# Side-chain replacements in an antibody Fv modelled against a bacterial histidine kinase

The starting design is an antibody Fv that sits across helices and neighbouring loops of a bacterial histidine kinase sequence. All structures and binding effects described here are computed, by building models of the interface and scoring them, and none is measured.

Target sequence: MRITDVINHKGSAVVTARPDDDVAHLVGLLTDNNIGAVVVAGAHGDVAGIVGERDVVRALARFGAEVLGMPISAIMTPEVHTCGMDDDLADIAATMTELRIRHIPVLVDGHLAAIVSIGDLVKNRIDQLQSEQEHLVNYLHG

Starting design: VH: QVQLVQSGAEVKKPGASVKVSCKAFGYTFIYYPLHWVRQAPGQGLEWVGWINAYDGATNYAQKFQGRVTMTRDTSISTAYMELSRLRSDDTAVYYCARADGPEWALDIWGQGTMVTVSS VL: DIQMTQSPSSVSASVGDRVTIACRASESILDFLNWYQQRPGKAPQLLIYAADDLQSGVPSRFSGSGSGTDFTLTINSLQPEDFATYYCQQDKSFRYTFGGGTKLEIK

The predicted pose of the binder on its target:
Amino acid sequence: MRITDVINHKGSAVVTARPDDDVAHLVGLLTDNNIGAVVVAGAHGDVAGIVGERDVVRALARFGAEVLGMPISAIMTPEVHTCGMDDDLADIAATMTELRIRHIPVLVDGHLAAIVSIGDLVKNRIDQLQSEQEHLVNYLHG
Amino acid sequence: QVQLVQSGAEVKKPGASVKVSCKAFGYTFIYYPLHWVRQAPGQGLEWVGWINAYDGATNYAQKFQGRVTMTRDTSISTAYMELSRLRSDDTAVYYCARADGPEWALDIWGQGTMVTVSS
Amino acid sequence: DIQMTQSPSSVSASVGDRVTIACRASESILDFLNWYQQRPGKAPQLLIYAADDLQSGVPSRFSGSGSGTDFTLTINSLQPEDFATYYCQQDKSFRYTFGGGTKLEIK
Repeated sequence: MRITDVINHKGSAVVTARPDDDVAHLVGLLTDNNIGAVVVAGAHGDVAGIVGERDVVRALARFGAEVLGMPISAIMTPEVHTCGMDDDLADIAATMTELRIRHIPVLVDGHLAAIVSIGDLVKNRIDQLQSEQEHLVNYLHG
Repeated sequence: QVQLVQSGAEVKKPGASVKVSCKAFGYTFIYYPLHWVRQAPGQGLEWVGWINAYDGATNYAQKFQGRVTMTRDTSISTAYMELSRLRSDDTAVYYCARADGPEWALDIWGQGTMVTVSS
Repeated sequence: DIQMTQSPSSVSASVGDRVTIACRASESILDFLNWYQQRPGKAPQLLIYAADDLQSGVPSRFSGSGSGTDFTLTINSLQPEDFATYYCQQDKSFRYTFGGGTKLEIK
């Protein structure tokens, strides 16, 4: 299975924020879009970093409510690993586990195309197994 | 290669000031806070303060309030620590160190700058 | 400011030994504790962050444990390069503080 298979099921829309947006804006993006992380984009669409719910929770535990006014750049992970559409899911999952990465941006020709989580990999596998089961049932009844 | 390179050793008289520089290479300077930590000969590590490279905000250890100023020049990816009204017990190696993004641990350290204060 | 107390101040051990170093905070710092190794004449290097997470490139013989006020660094099967001084440090507050250090010497 390839990263493109996950994106075909998940969709390719990517929520982004800027490094100088505040953490309160990030919380809004996470909740309004029901997502666990956003890509932090520079002025030209480059990937500056990634920031998620875990980063917000740990910053709140450390600094309290003052974190909401801090810039996203203060809590993001700026040295992000990326992947491509043709990368193997098992290889990417192993890399994410080894490096403790929960989300990985997907680039196509140097441009941000999607973001993939460990949860997306699990969901894709579950949906694949359910579809295979449904095809078998339909074949037996048809 | 990610690294921090500091200015050379300094010898100062009591009452003078010293300004140590720390230049960043191989990473985006403004996205990582920079800390200053000193170590007197034969002693442990002592935190001096930090600067947010993005907006220039600072926080200093109480012991250094009023004597330390931390600044940065984002155009050359360089941080500075200036310590004034030097005393003999300010003799130490001064390190700059980068904080690791969301975990804020000091993951990259400069080589250190020896500052000697003697008459 | 949050006080960090390390013990022992020094320990002698042989290659292959298991060594533990303790660090205590004057108030709860949750898991916001880091461990550093400093070899003679060198800058410190990060070993462990968030109490028990190994920094990239650090050998698995190093491990950390604890939360709240009491923390431990453990070195299993001591190697010659592990003879150094070890520091704990809290980053729970804006004002970082370090423990006094533990010097690990060859027996």

Binder residues are marked HC (heavy chain) or LC (light chain), and unmarked residues belong to the target. Numbering is sequential along each chain.

The heavy chain covers mainly loops. HC Tyr31 lies against Ala48, Met76 and Pro78, HC Tyr32 against Pro78 and Glu79, and HC Tyr54 against Pro19 and Asp20. In CDR-H3, HC Pro102 meets Thr77, while HC Trp104 reaches the helical residues Arg62, Phe63 and Ala74. The light chain faces mostly helix, with LC Phe32 resting on Arg58, Ala61 and Arg62, and LC Phe94 on Phe63. Salt bridges join HC Glu103 and LC Asp31 to Arg58, and LC Asp53 to Arg100.

Each variant is compared with the reference, the best design so far, which is initially the starting design.

## LC p.Phe32Val

Predicted affinity decreases sharply with LC p.Phe32Val. The CDR-L1 phenylalanine spans Arg58, Ala61 and Arg62, whereas the valine variant cannot be placed reliably on the target. A broad ring suits the flat ends and aliphatic stems of arginines, and valine is probably too short to cover them. The reference is unchanged.

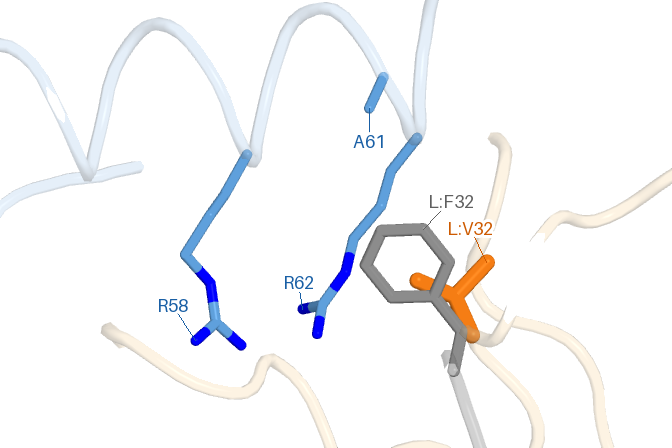
LC p.Phe32Val is shown with the old side chain in gray, the new one in orange, and target residues Arg58, Ala61 and Arg62 in blue. Here and below, any dashes link polar atoms that lie close in one sampled model; the text follows the consensus of the predictions, so the two can differ.

## HC p.Asn52Phe

HC p.Asn52Phe is expected to help binding. The CDR-H2 asparagine has no lasting partner, while phenylalanine lies against Ser73 and Ala74. These small helical residues plausibly leave room for a ring to approach and bury surface. The gain comes despite the loss of the salt bridge between HC Glu103 and Arg58, and this variant becomes the reference.

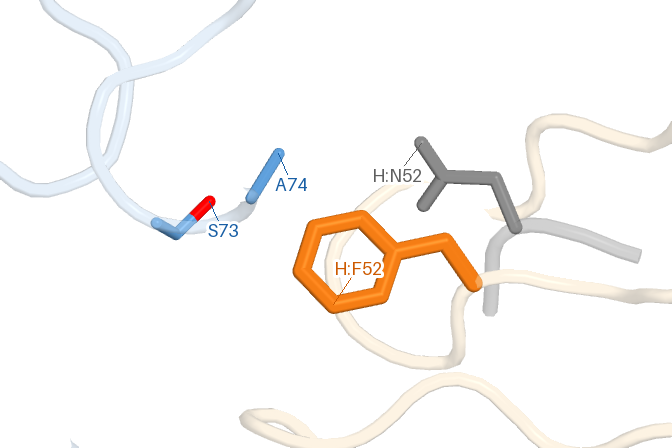
HC p.Asn52Phe is shown beside Ser73 and Ala74.

## HC p.Tyr31Gln

HC p.Tyr31Gln is expected to hurt binding severely. In CDR-H1, the tyrosine covers a nonpolar patch formed by Ala48 on a strand and Met76 and Pro78 on a loop. With glutamine, modelling yields no trustworthy arrangement of the complex. A flexible amide is presumably a poor match for this patch, and the tyrosine stays.

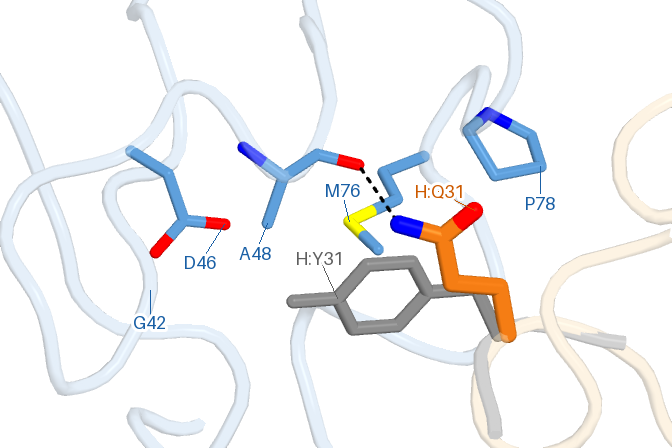
HC p.Tyr31Gln appears with Gly42, Asp46, Ala48, Met76 and Pro78.

## HC p.Pro33Phe

With HC p.Pro33Phe, predicted affinity increases greatly. Proline at this CDR-H1 position makes no consistent contact, but phenylalanine reaches Ala74. Elsewhere, HC Tyr32 gains a hydrogen bond to Glu79, HC Asp100 meets Pro78, and HC Pro102 meets Ile75. In exchange, HC Trp104 loses its packing and hydrogen bond with Ala74, and HC Glu103 its backbone hydrogen bond to Arg62.

The benefit may therefore reflect both nonpolar cover for Ala74 and a resettling of the surrounding loops. The replacement is carried forward in the new reference.

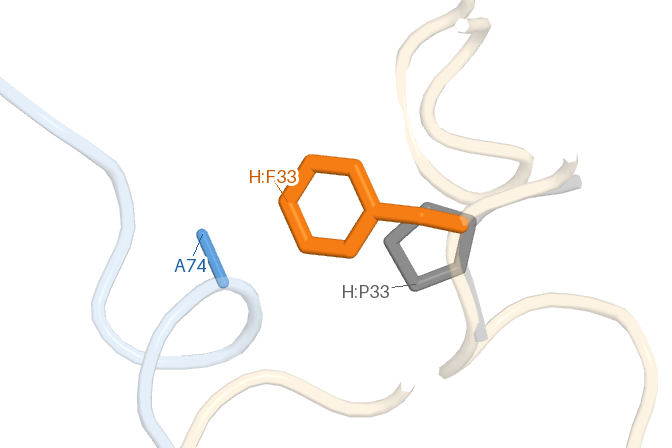
HC p.Pro33Phe is drawn next to Ala74.

## HC p.Leu34Ile

Predicted affinity is essentially unchanged by HC p.Leu34Ile. Neither isomer engages the target steadily from this CDR-H1 position. Packing between HC Tyr32 and Glu79, and between LC Phe94 and Glu66, disappears without evident cost. The reference keeps leucine.

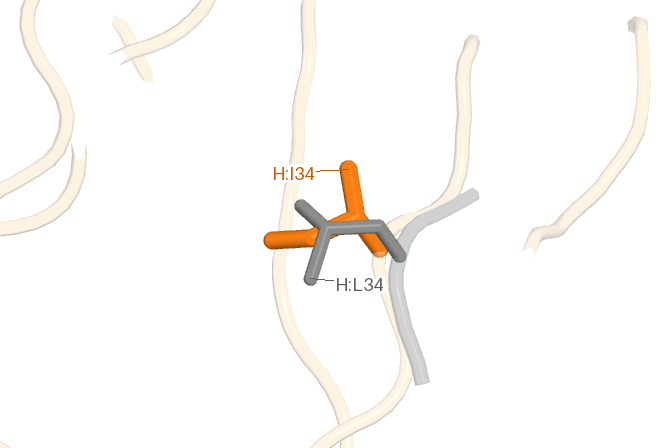
HC p.Leu34Ile is shown with no target residue close enough to draw.

## LC p.Asp31Lys/p.Phe94Leu

Together, LC p.Asp31Lys/p.Phe94Leu decrease predicted affinity. In CDR-L1, the aspartate's salt bridge to Arg58 gives way to a lysine with no stable partner, and neighbouring LC Phe32 also loses Arg58. In CDR-L3, leucine keeps the phenylalanine's contact with Phe63 but not those with Glu66 and Met70.

Reversing a charge beside an arginine and shrinking a nonpolar side chain could each be costly, and this variant cannot separate them. Neither replacement is kept.

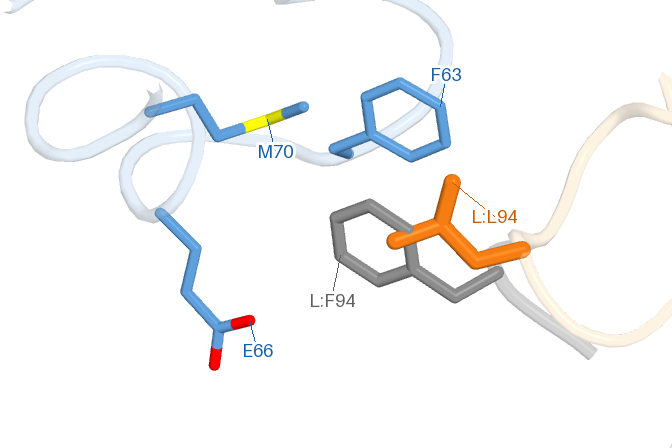
LC p.Phe94Leu is shown with Phe63, Glu66 and Met70.

## LC p.Arg95Ser

LC p.Arg95Ser is expected neither to help nor to hurt. This CDR-L3 position has no persistent contact as arginine or as serine, which may be why the loss of length and charge matters so little. The reference stands.

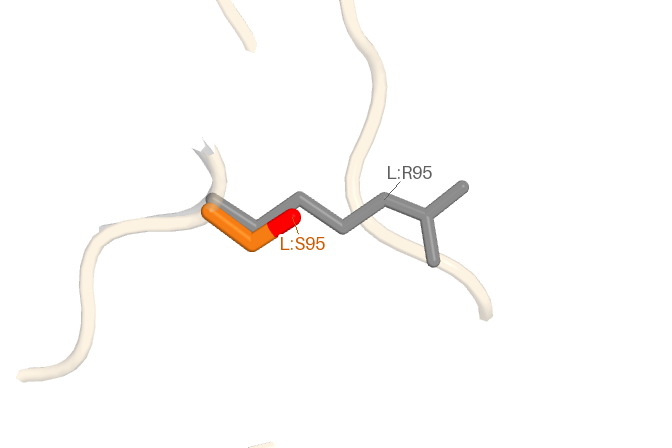
LC p.Arg95Ser appears without target residues, none being near enough to draw.

## LC p.Lys92Tyr

A decrease in predicted affinity follows LC p.Lys92Tyr. The CDR-L3 lysine lies along Arg62 and forms a hydrogen bond to its backbone, whereas tyrosine only grazes Ala61 and Arg62. A slender, flexible donor seems to fit here better than a rigid ring, even beside a positively charged residue. Lysine is retained.

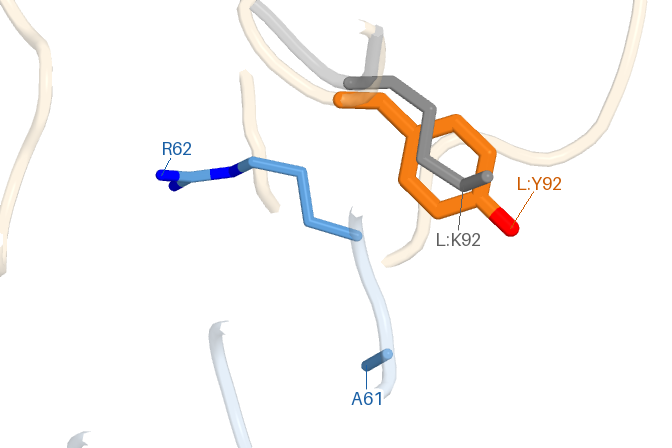
LC p.Lys92Tyr is drawn beside Ala61 and Arg62.

## LC p.Phe32Thr

LC p.Phe32Thr produces a large decrease in predicted affinity. Without the ring that lies across Arg58, Ala61 and Arg62, the Fv finds no dependable placement. Threonine is short and branched like valine, and its hydroxyl apparently offers no compensation for the missing surface. The reference is unaltered.

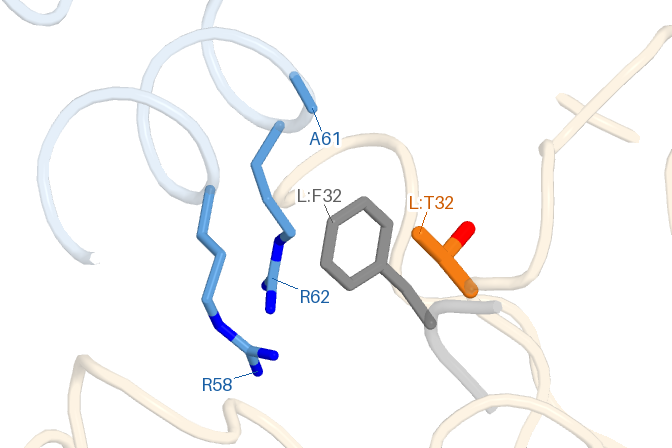
LC p.Phe32Thr is shown against Arg58, Ala61 and Arg62.

## HC p.Phe33Leu

HC p.Phe33Leu is expected to hurt binding. Leucine does not maintain the phenylalanine's contact with Ala74, and HC Pro102 loses Ile75, although HC Trp104 gains Met70. Since both proline and leucine fare worse than phenylalanine, nonpolar character alone seems insufficient, and the ring's reach or shape probably matters. Phenylalanine remains.

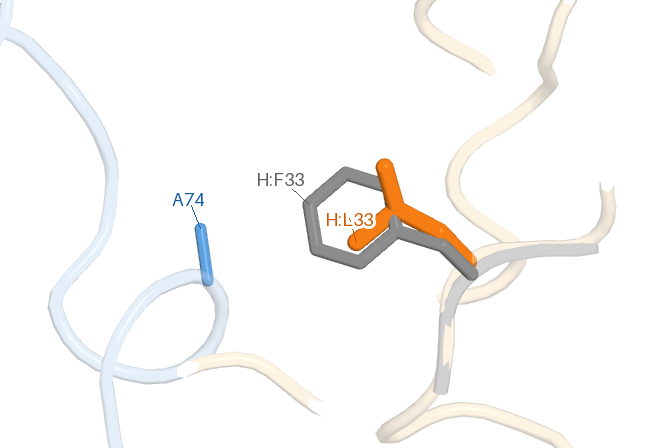
HC p.Phe33Leu appears alongside Ala74.

## HC p.Tyr54Met

Predicted affinity holds about level with HC p.Tyr54Met. The CDR-H2 tyrosine touches Pro19 and Asp20, while methionine touches Pro19 and Ser73. HC Glu103 regains its salt bridge to Arg58 and backbone hydrogen bond to Arg62. Meanwhile, HC Tyr32 loses its hydrogen bond to Glu79, HC Asp100 leaves Pro78, and HC Pro102 leaves Ile75. These exchanges may roughly cancel, and the variant is not adopted.

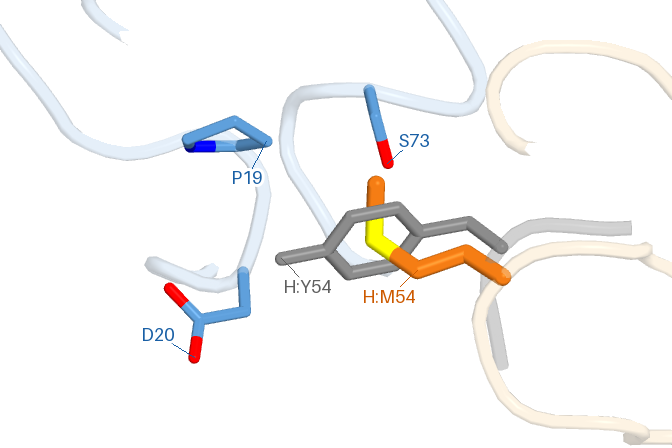
HC p.Tyr54Met is shown with Pro19, Asp20 and Ser73.

## LC p.Phe32Gly

With LC p.Phe32Gly, predicted affinity decreases steeply. Glycine leaves no side chain to cover Arg58, Ala61 and Arg62, and the modelled complex is again uncertain. Added backbone flexibility could contribute, but loss of the ring is the simplest explanation shared with valine and threonine. The reference keeps phenylalanine.

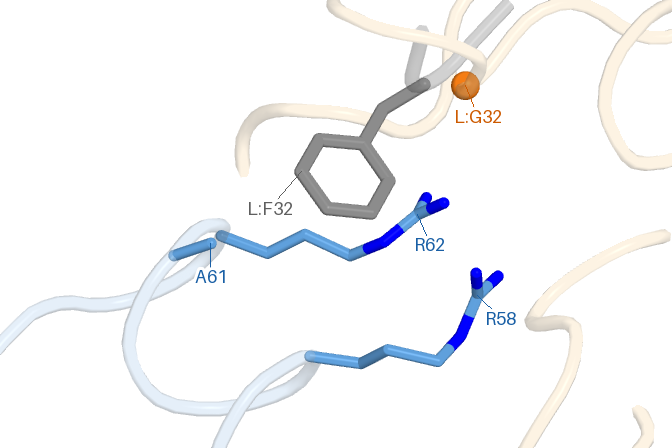
LC p.Phe32Gly is drawn with Arg58, Ala61 and Arg62.

## HC p.Trp104Gly

The replacement HC p.Trp104Gly is expected to hurt. The CDR-H3 tryptophan rests against Arg62 and Phe63, while glycine only brushes Arg62. LC Asp91 also loses its salt bridge to that arginine. A new backbone hydrogen bond from HC Gly101 to Arg62 appears too little to offset these losses, and the variant is set aside.

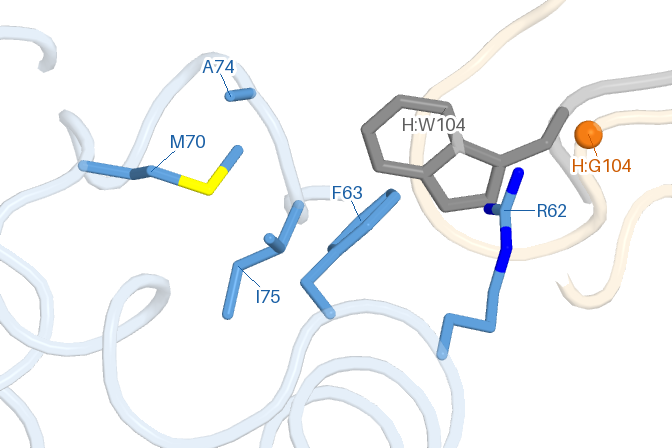
HC p.Trp104Gly is shown among Arg62, Phe63, Met70, Ala74 and Ile75.

## HC p.Tyr54Leu

HC p.Tyr54Leu makes no appreciable difference to predicted affinity. Leucine preserves the contact with Asp20 but gives up Pro19. Together with the methionine result, this suggests that the target loop accepts several sizeable side chains and needs neither a ring nor a hydroxyl. Tyrosine stays in the reference.

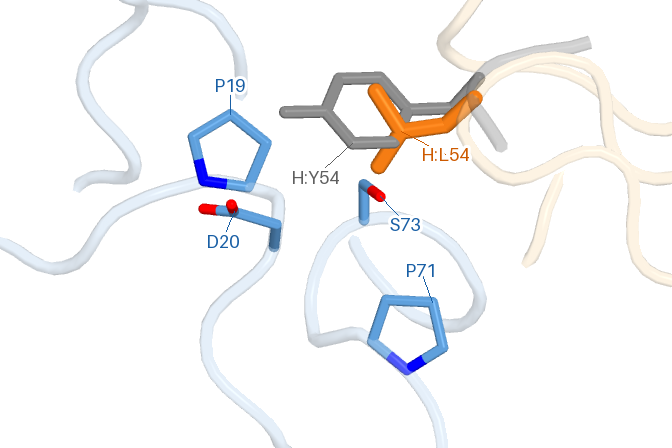
HC p.Tyr54Leu appears with Pro19, Asp20, Pro71 and Ser73.

## HC p.Trp104Tyr

After HC p.Trp104Tyr, predicted affinity remains much the same. Tyrosine covers Arg62 and Phe63 as tryptophan does and adds a hydrogen bond to the Ala74 backbone. HC Pro102 trades its contact with Ile75 for a backbone hydrogen bond to Arg62. Set against glycine, the result suggests that bulk matters here and that either aromatic residue supplies enough. The reference does not change.

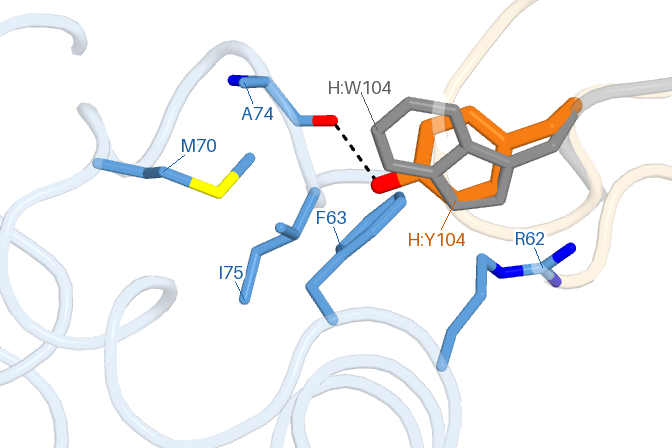
HC p.Trp104Tyr is drawn among Arg62, Phe63, Met70, Ala74 and Ile75.

## HC p.Leu34Ile/LC p.Ser93Gly

Predicted affinity increases with HC p.Leu34Ile/LC p.Ser93Gly. HC Ile34, like the leucine before it, has no regular contact with the target. In CDR-L3, serine only skims Phe63, whereas glycine forms a hydrogen bond between its own backbone and that of Arg62.

Because the isoleucine alone is neutral in the same reference, glycine is the likelier source of the gain, although a joint effect is not excluded. Its conformational freedom may let the loop approach the helix more closely. Both replacements are carried forward.

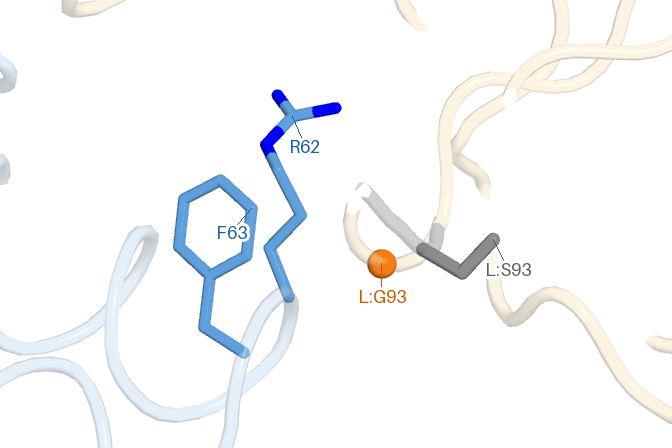
LC p.Ser93Gly is shown beside Arg62 and Phe63.

## HC p.Pro33Phe/p.Leu34Ile/p.Asn52Phe with LC p.Ser93Gly

The best design overall combines these four replacements. Its predicted affinity is far above that of the starting design, and its interface is modelled with confidence.

Final design: VH: QVQLVQSGAEVKKPGASVKVSCKAFGYTFIYYFIHWVRQAPGQGLEWVGWIFAYDGATNYAQKFQGRVTMTRDTSISTAYMELSRLRSDDTAVYYCARADGPEWALDIWGQGTMVTVSS VL: DIQMTQSPSSVSASVGDRVTIACRASESILDFLNWYQQRPGKAPQLLIYAADDLQSGVPSRFSGSGSGTDFTLTINSLQPEDFATYYCQQDKGFRYTFGGGTKLEIK

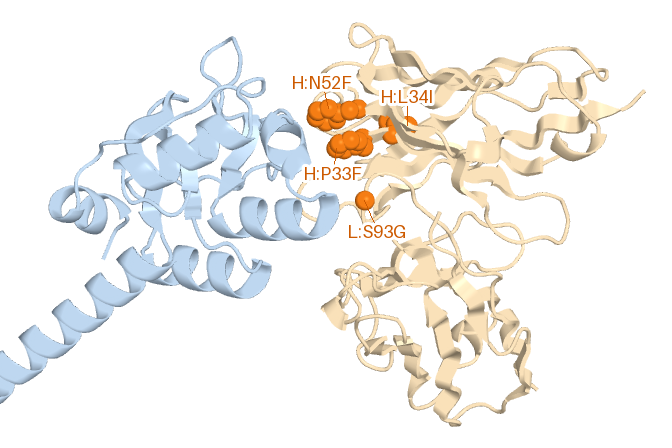
The whole final complex is shown with the target in pale blue, the binder in pale orange, and side chains that differ from the start as orange spheres.

The predictions favor aromatic cover on two parts of this target. On the helical surface from Arg58 to Phe63, they favor phenylalanine at LC 32 and tryptophan or tyrosine at HC 104. Across Ala48 and the stretch from Ser73 to Pro78, they favor tyrosine at HC 31 and phenylalanines at HC 33 and HC 52, the latter pair converging on Ala74.

Around Arg62, the preferred residues allow hydrogen bonds to the target backbone, namely lysine at LC 92 and probably glycine at LC 93. LC Asp31, paired with Arg58, and LC Phe94, over Phe63, Glu66 and Met70, are best retained, though their separate contributions are unresolved. There is more latitude at HC 54, which tolerates methionine or leucine, and at HC 34 and LC 95, which lack steady contacts.

Above all, the predictions argue against small residues at LC 32 and against exchanging the ring at HC 31 for glutamine. They also discourage trimming HC 33 to leucine or HC 104 to glycine, and placing a ring at LC 92, where a flexible side chain already reaches the target backbone.